# A minibinder interface with a bacterial DUF4440 domain-containing protein

Target, a bacterial DUF4440 domain-containing protein: MSPEEQLLRLEKEFAEAVVKNDPEAIARFVADDWIIIDADGGIVDKVRFLTVVKSHDLTHEIMESDDIRVRVYGDSAVVTTLTRTKGKFMRQDFSTQERSTDFFVKVDGRWQCVLTQLTRFAK

Starting minibinder: GVTPKDVIEFFKEKAGEEAAEEVRELAKNTDDPEEVFEIIIDYAAESGNEELYDHFLVLLFFYRYIARQ

Predicted complex (target, then binder):
Amino acid sequence: MSPEEQLLRLEKEFAEAVVKNDPEAIARFVADDWIIIDADGGIVDKVRFLTVVKSHDLTHEIMESDDIRVRVYGDSAVVTTLTRTKGKFMRQDFSTQERSTDFFVKVDGRWQCVLTQLTRFAK
Amino acid sequence: GVTPKDVIEFFKEKAGEEAAEEVRELAKNTDDPEEVFEIIIDYAAESGNEELYDHFLVLLFFYRYIARQ
Repeated sequence: MSPEEQLLRLEKEFAEAVVKNDPEAIARFVADDWIIIDADGGIVDKVRFLTVVKSHDLTHEIMESDDIRVRVYGDSAVVTTLTRTKGKFMRQDFSTQERSTDFFVKVDGRWQCVLTQLTRFAK
Repeated sequence: GVTPKDVIEFFKEKAGEEAAEEVRELAKNTDDPEEVFEIIIDYAAESGNEELYDHFLVLLFFYRYIARQ
């Protein structure tokens, strides 16, 4: 399986773990030092993200990705997607659409996401 | 969407009625849920409750993210 095919599979599996609202499954796809940077420059780390998943204060019902582009540079890779989400936050429905950029590194034969940058999709 | 009352009720579920009453008093003059989050975060910091502090920091992060969609 090419690195590109591996990374496409990982993106799909990550989305499935998120929609299952399964913190242990999510944790397997991201590195221990993973962060999310949102469109406004806010940063959340892995432990804090998993806290709101575990508490059910943030749940996802839909996470669908289009326009998936994979670029591999040795043991590093960049994956960009157009991602639509729906779910609940503090019991309120939400819906988002964003350009997502995921930065991966390969460590001990495994690809791990170390950074997710979210960019507001222009409307 | 999420209102100041919603944020305080969520806080009450995690911190109890006594803490929630203190936050309601501090937040009585605001209509902005973001200010209520900030009041709660300050309250948690002053009480030394790191779990509550971290939790509401993350909730504020997602509130800002969702509110700006």

All structures here were computed rather than measured, so every effect on binding is a prediction.

## Binder helices 1 and 4 around target Asp57

Round 1 introduced F10R, L57Y and I66L, and the variant came out far ahead of the start in the prediction. Binder Phe10 had rested against target Asp57, Met90 and Arg91. Arg10 gave up Arg91 but formed a salt bridge with Asp57, replacing the one from binder Lys14. On helix 4, Tyr57 lay against target Arg48, which leucine had only grazed, while Leu66 reached target Phe89 as well as Phe94. Both charge pairing and fuller packing plausibly helped, and all three swaps were carried into the working design.

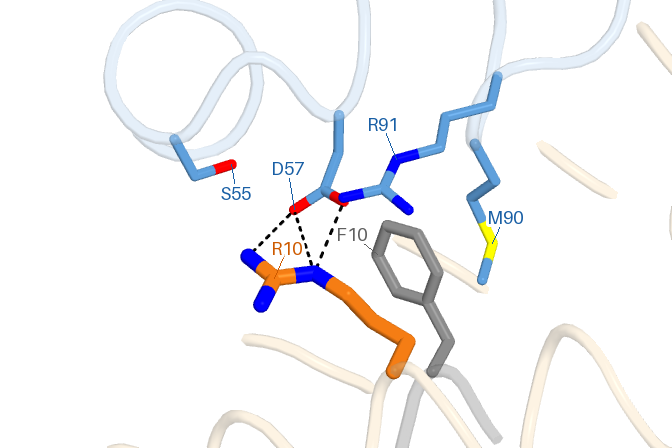
F10R beside target Asp57, Met90 and Arg91, with the old side chain in gray, the new one in orange and target residues in blue. Only one of the repeated predictions is pictured each time, with dashes for its possible hydrogen bonds; some don't hold up in repeat predictions, and the text doesn't count them.

Round 2 combined K12R, L59A and Y65R, with a strongly negative predicted effect. Binder position 12 had no steady target contact in either form. Binder Leu59 had spanned target Asp57, Phe89 and Met90, whereas the much shorter alanine reached only Phe89. Binder Arg65 exchanged tyrosine's hydrogen bond to target Glu98 for a salt bridge and lost contact with target Asp38. Reduced packing at position 59 was a likely cost, though it was not isolated.

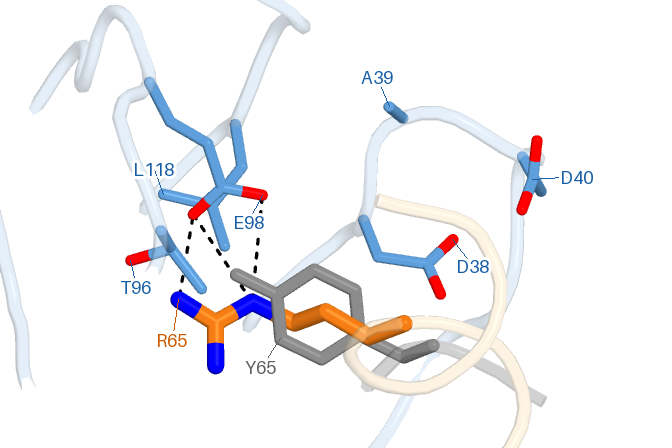
Y65R near target Asp38, Glu98 and Leu118.

In round 3, V2K, V7A, Y57S and L59E gave a far poorer predicted binder than the working design. The variant could not be placed reliably, so its contacts were unknown. Binder Val2 and Leu59 had both met target Phe89 and Met90, a nonpolar surface probably ill suited to charged side chains. Glu59 may also have been repelled by target Asp57.

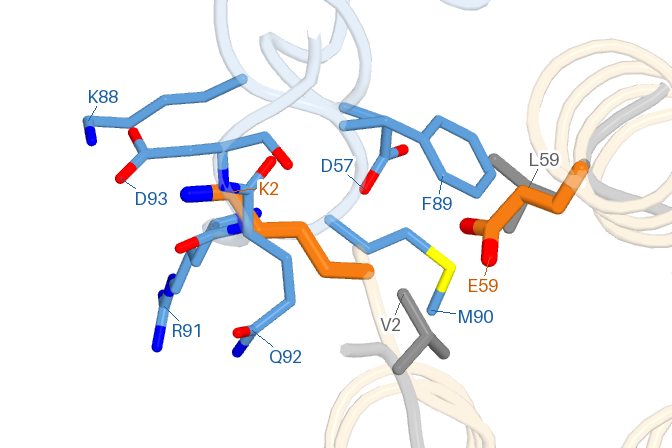
L59E and V2K, laid onto the earlier design's pose, near target Asp57, Phe89, Met90 and Gln92.

## Helix 4 from target Thr51 to Glu98

The swaps in round 4 were V2I, R10H, H55L and Y65R, and the variant came out behind in the prediction. Binder Ile2 kept valine's contacts and added a backbone hydrogen bond to target Gln92, while Arg65 again paired with target Glu98. At target Asp57, binder His10 offered a hydrogen bond in place of arginine's salt bridge, and Leu55 could not supply the hydrogen bond that His55 had made. Changing both partners of that aspartate may have hurt, although binder Lys14 regained its bridge to it.

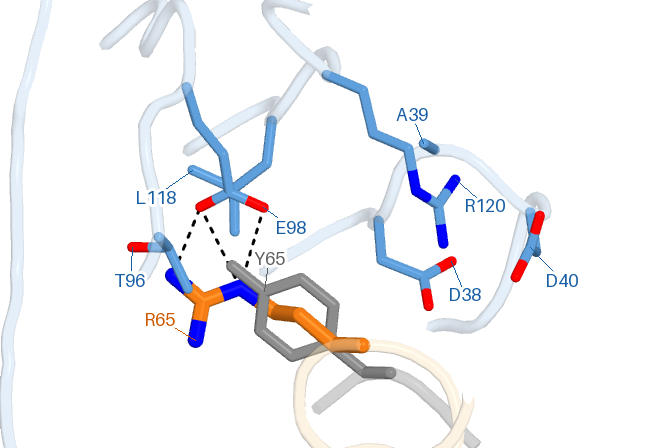
Y65R with target Asp38, Glu98, Leu118 and Arg120.

Round 5 brought together H55L, V58A and Y65R; predicted binding stayed about level, and the working design was retained. Binder Leu55 stayed against target Thr51 without bonding to target Asp57. Binder Ala58 kept target Arg48 but lost Val52, which binder Leu59 now reached, and Arg65 held only its salt bridge to target Glu98. Since Y65R was tolerated in this company, it seemed unlikely to explain the earlier losses alone.

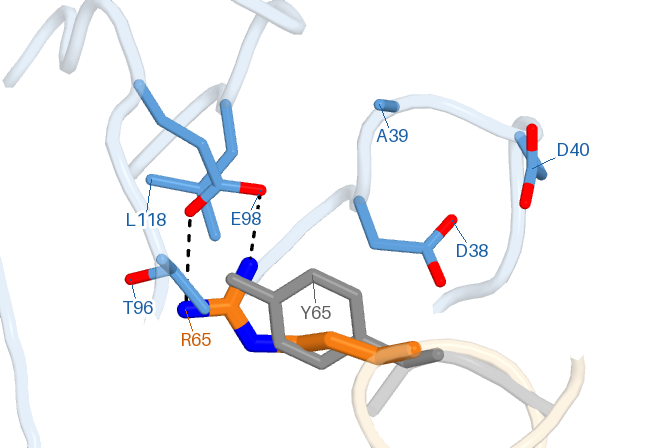
Y65R facing target Asp38, Thr96 and Glu98.

With R10H, H55L and V58A, round 6 was about as likely to bind as the working design, by the model, and was not adopted. Binder His10 hydrogen-bonded to target Asp57 and remained in contact with Met90, while positions 55 and 58 behaved as in round 5. At the binder's tail, Arg68 met target Asp40 and Gln69 met target Thr96, perhaps offsetting the lost salt bridge.

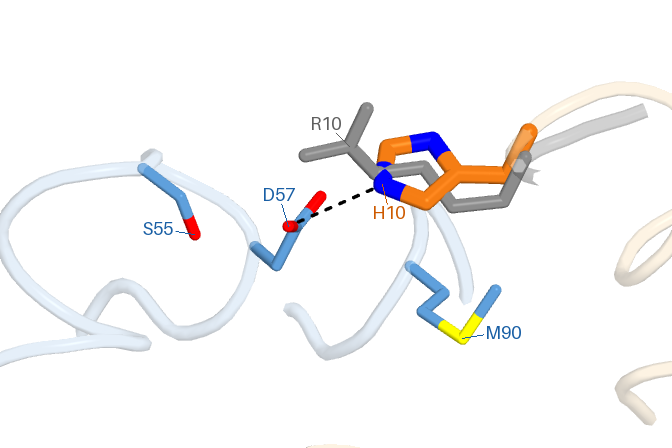
R10H beside target Ser55, Asp57 and Met90.

Round 7 made the swaps V2L, L59H, Y63M and Y65H and fell far behind in the prediction. Binder Leu2 preserved valine's contacts. Binder His59 hydrogen-bonded to target Asp57 as His55 ceased to, and Met63 only brushed target Phe89, where tyrosine had rested. Binder His65 bonded to target Asp38 and Glu98 but lost Leu118. The new hydrogen bonds apparently could not repay the thinner packing and the placement of a polar ring among hydrophobic neighbors.

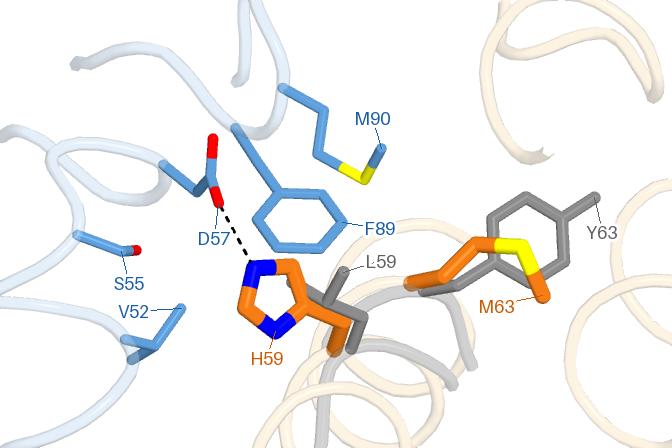
L59H and Y63M among target Val52, Asp57, Phe89 and Met90.

Round 8 tested R10H, F37L, H55L and V58A. The predicted effect was roughly neutral, leaving the working design in place. Binder Phe37, on helix 3, had leaned on target Met90, whereas Leu37 found no lasting partner. Binder His10 again bonded to target Asp57 and touched Met90. Only F37L separated this variant from round 6, so the ring appeared dispensable in this background.

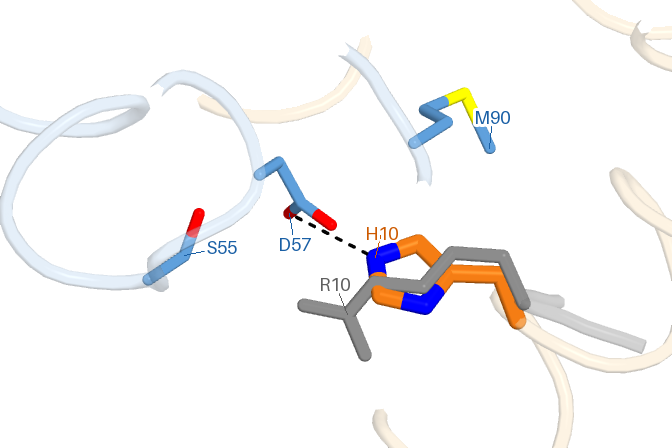
R10H with target Asp57 and Met90.

## Binder position 61 and the target strands

In round 9, R10E, F61V, Y63H and Y65M left the design much less likely to bind, by the model. Binder Glu10 put a negative charge close to target Asp57, presumably turning attraction into repulsion. Binder Phe61 had covered target Asp38, Gly42, Ile43 and Val44, of which valine reached only Val44. His63 still met target Phe89, but Met65 lost target Glu98 and Leu118. Any of these losses could have contributed.

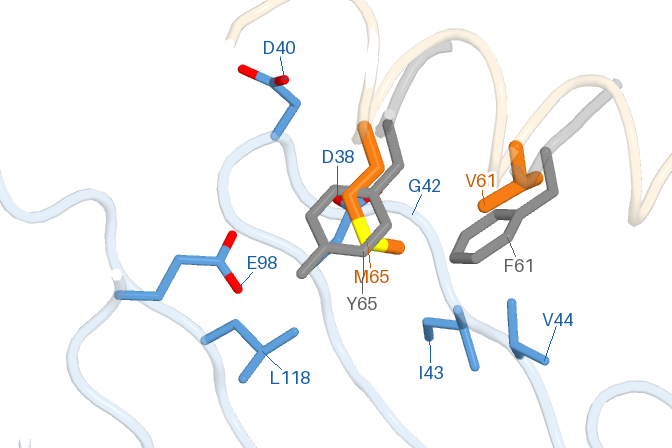
Y65M and F61V near target Asp38, Val44, Glu98 and Leu118.

Round 10 applied G1S, F61N and L66H, yielding a poorer predicted binder. Binder Ser1 gained a backbone hydrogen bond to target Gln92, but the small, polar Asn61 merely skimmed the strand surface that phenylalanine had covered. His66 retained target Phe89 and Phe94, while binder Tyr57 lost target Arg48. Less hydrophobic coverage along helix 4 was a reasonable explanation.

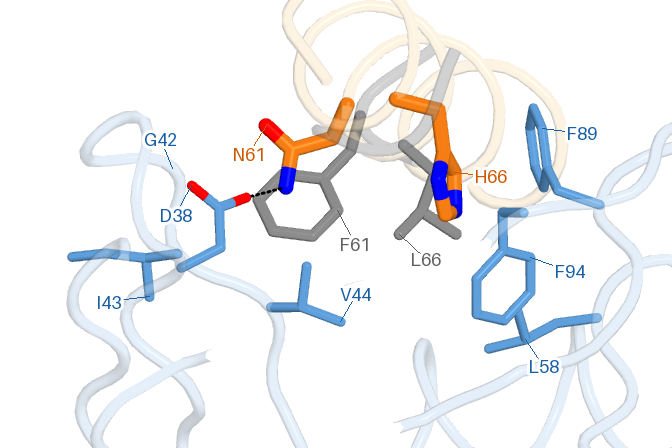
F61N and L66H with target Gly42, Ile43, Val44, Phe89 and Phe94.

D6L, R10Q and F61I followed in round 11, which came out about even in the prediction and was not carried forward. Binder Leu6 settled against target Met90 and Gln92, which aspartate had hardly reached, and Gln10 hydrogen-bonded to target Asp57. Ile61 retained only target Gly42 and Val44. The added packing, together with a salt bridge from binder Arg68 to target Asp40, may have balanced that smaller footprint.

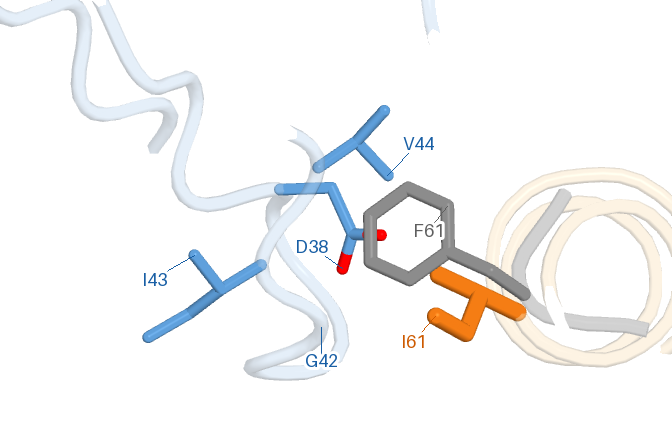
F61I beside target Asp38, Gly42, Ile43 and Val44.

## The target surface from Phe89 to Glu98

Round 12 introduced L59Y, F62R, Y63R and Y65F, and the predicted effect was strongly negative. No dependable arrangement of the complex emerged. In the working design, binder Phe62 sat among target Phe49, Val52, Leu58 and Phe89, and burying arginine in that hydrophobic cluster would probably be costly. Binder Arg63 added another charge where tyrosine had met target Phe89, and Phe65 lacked the hydroxyl for bonding to target Glu98.

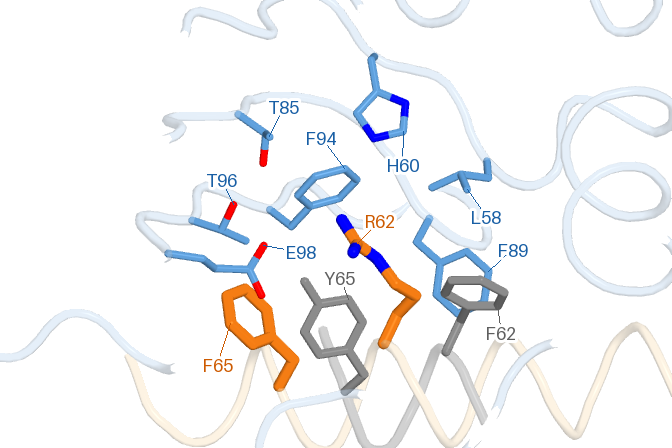
Y65F and F62R near target Leu58, Phe89, Phe94 and Glu98.

Round 13, comprising R10D, Y63I and L66P, came out far behind in the prediction. Again the binder's position was too uncertain for contacts to be assigned. By inference, binder Asp10 would have faced the like charge of target Asp57, as glutamate had in round 9. Proline, lacking a backbone amide hydrogen, may also have distorted helix 4 where it met target Phe89 and Phe94.

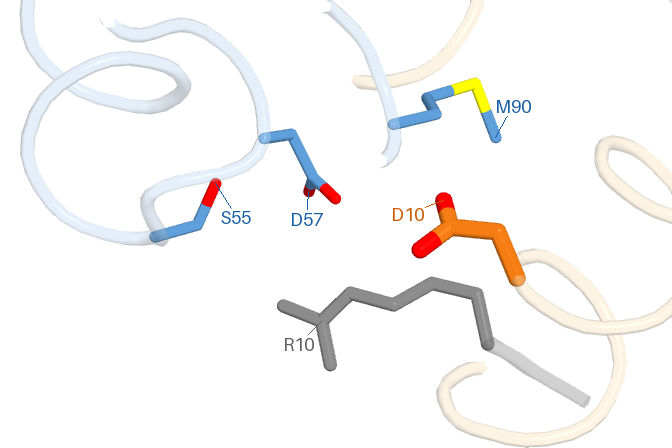
R10D with target Ser55, Asp57 and Met90.

F37Y, F62V and L66V made the round 14 variant less likely to bind, by the model. Binder Val62 still touched target Leu58 and Phe89 but fell short of Phe49 and Val52. Binder Tyr37 made only glancing contact with target Phe89 and Met90, while Val66 kept leucine's partners. The pattern suggested that valine at position 62 underfilled the hydrophobic cluster.

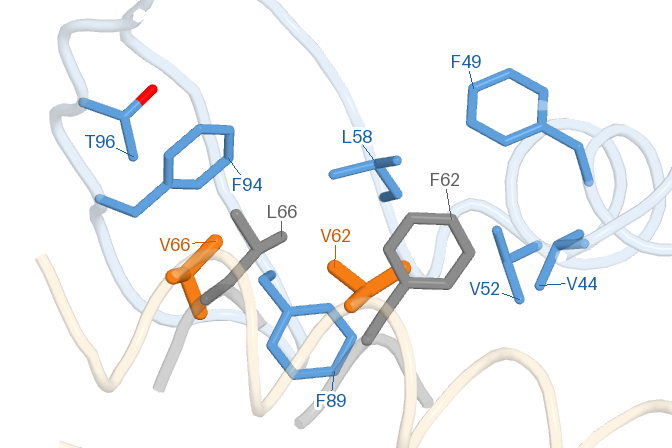
F62V and L66V among target Phe49, Val52, Leu58, Phe89 and Phe94.

Round 15 combined V7I, F37L and R64K and produced a far poorer predicted binder. Binder Ile7 gained firmer contact with target Met90 as Leu37 lost it, and Lys64, like arginine before it, scarcely reached target Asp40. These contacts did not explain so large a drop, particularly as F37L had been tolerated in round 8.

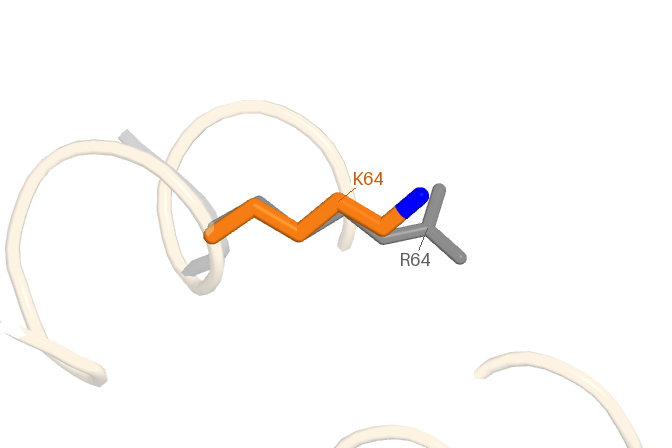
R64K, with no target residue near enough to be drawn.

Round 16 tested V2I, H55L, V58A and Y65K, and the variant came out ahead in the prediction, becoming the working design. Binder Lys65 gave up tyrosine's contact with target Leu118 but formed salt bridges to both target Asp38 and Glu98, whereas arginine had bridged only Glu98. Ile2 kept valine's partners, and binder Gly1 gained a backbone hydrogen bond to target Gln92. Leu55 held target Thr51 without bonding to Asp57, and Ala58 retained target Arg48 and Val52. Comparison with the level result of round 5 pointed to Lys65, Ile2 or both as the source of the gain.

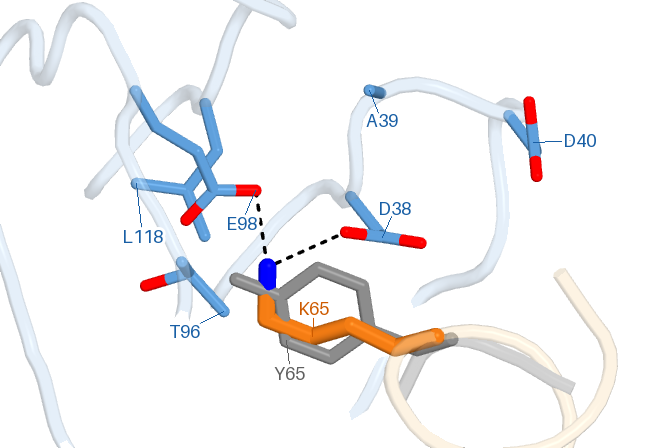
Y65K near target Asp38, Glu98 and Leu118.

## The interface as a whole

The best design came from round 16 and carried V2I, F10R, H55L, L57Y, V58A, Y65K and I66L. It was a far better predicted binder than the start, with a confidently modeled interface.

Final minibinder: GITPKDVIERFKEKAGEEAAEEVRELAKNTDDPEEVFEIIIDYAAESGNEELYDLFYALLFFYRKLARQ

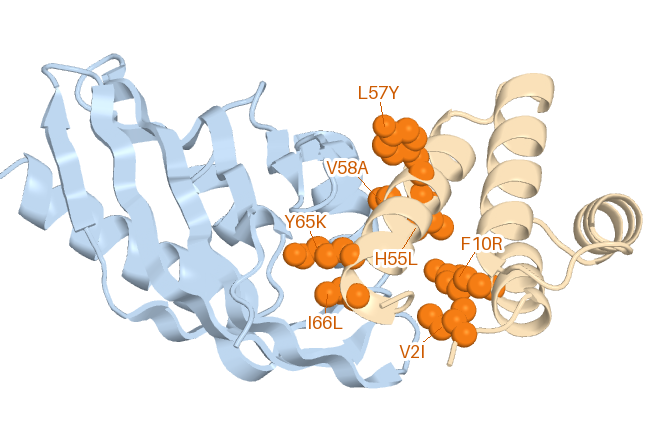
The whole final complex, with the target in pale blue, the binder in pale orange and side chains differing from the start as orange spheres.

The predictions favored a largely hydrophobic face on binder helix 4. Phe62 filled the cluster of target Phe49, Val52, Leu58 and Phe89, and Phe61 covered the target strand from Gly42 to Val44. Binder Leu59, Tyr63 and Leu66, joined by Ile2, surrounded target Phe89. Binder positions 55 and 58 were more permissive, accepting leucine and alanine.

Around that face, the predictions favored complementary charges: binder Arg10 for target Asp57, binder Lys65 for target Asp38 and Glu98, and binder Asp54, with Tyr57 alongside, for target Arg48. Histidine or glutamine at position 10 was tolerated in some combinations. Although the swaps came in groups, the predictions argued against an acid at binder position 10, a small or polar residue at 59, valine or asparagine at 61, a smaller or charged residue at 62, and proline at 66.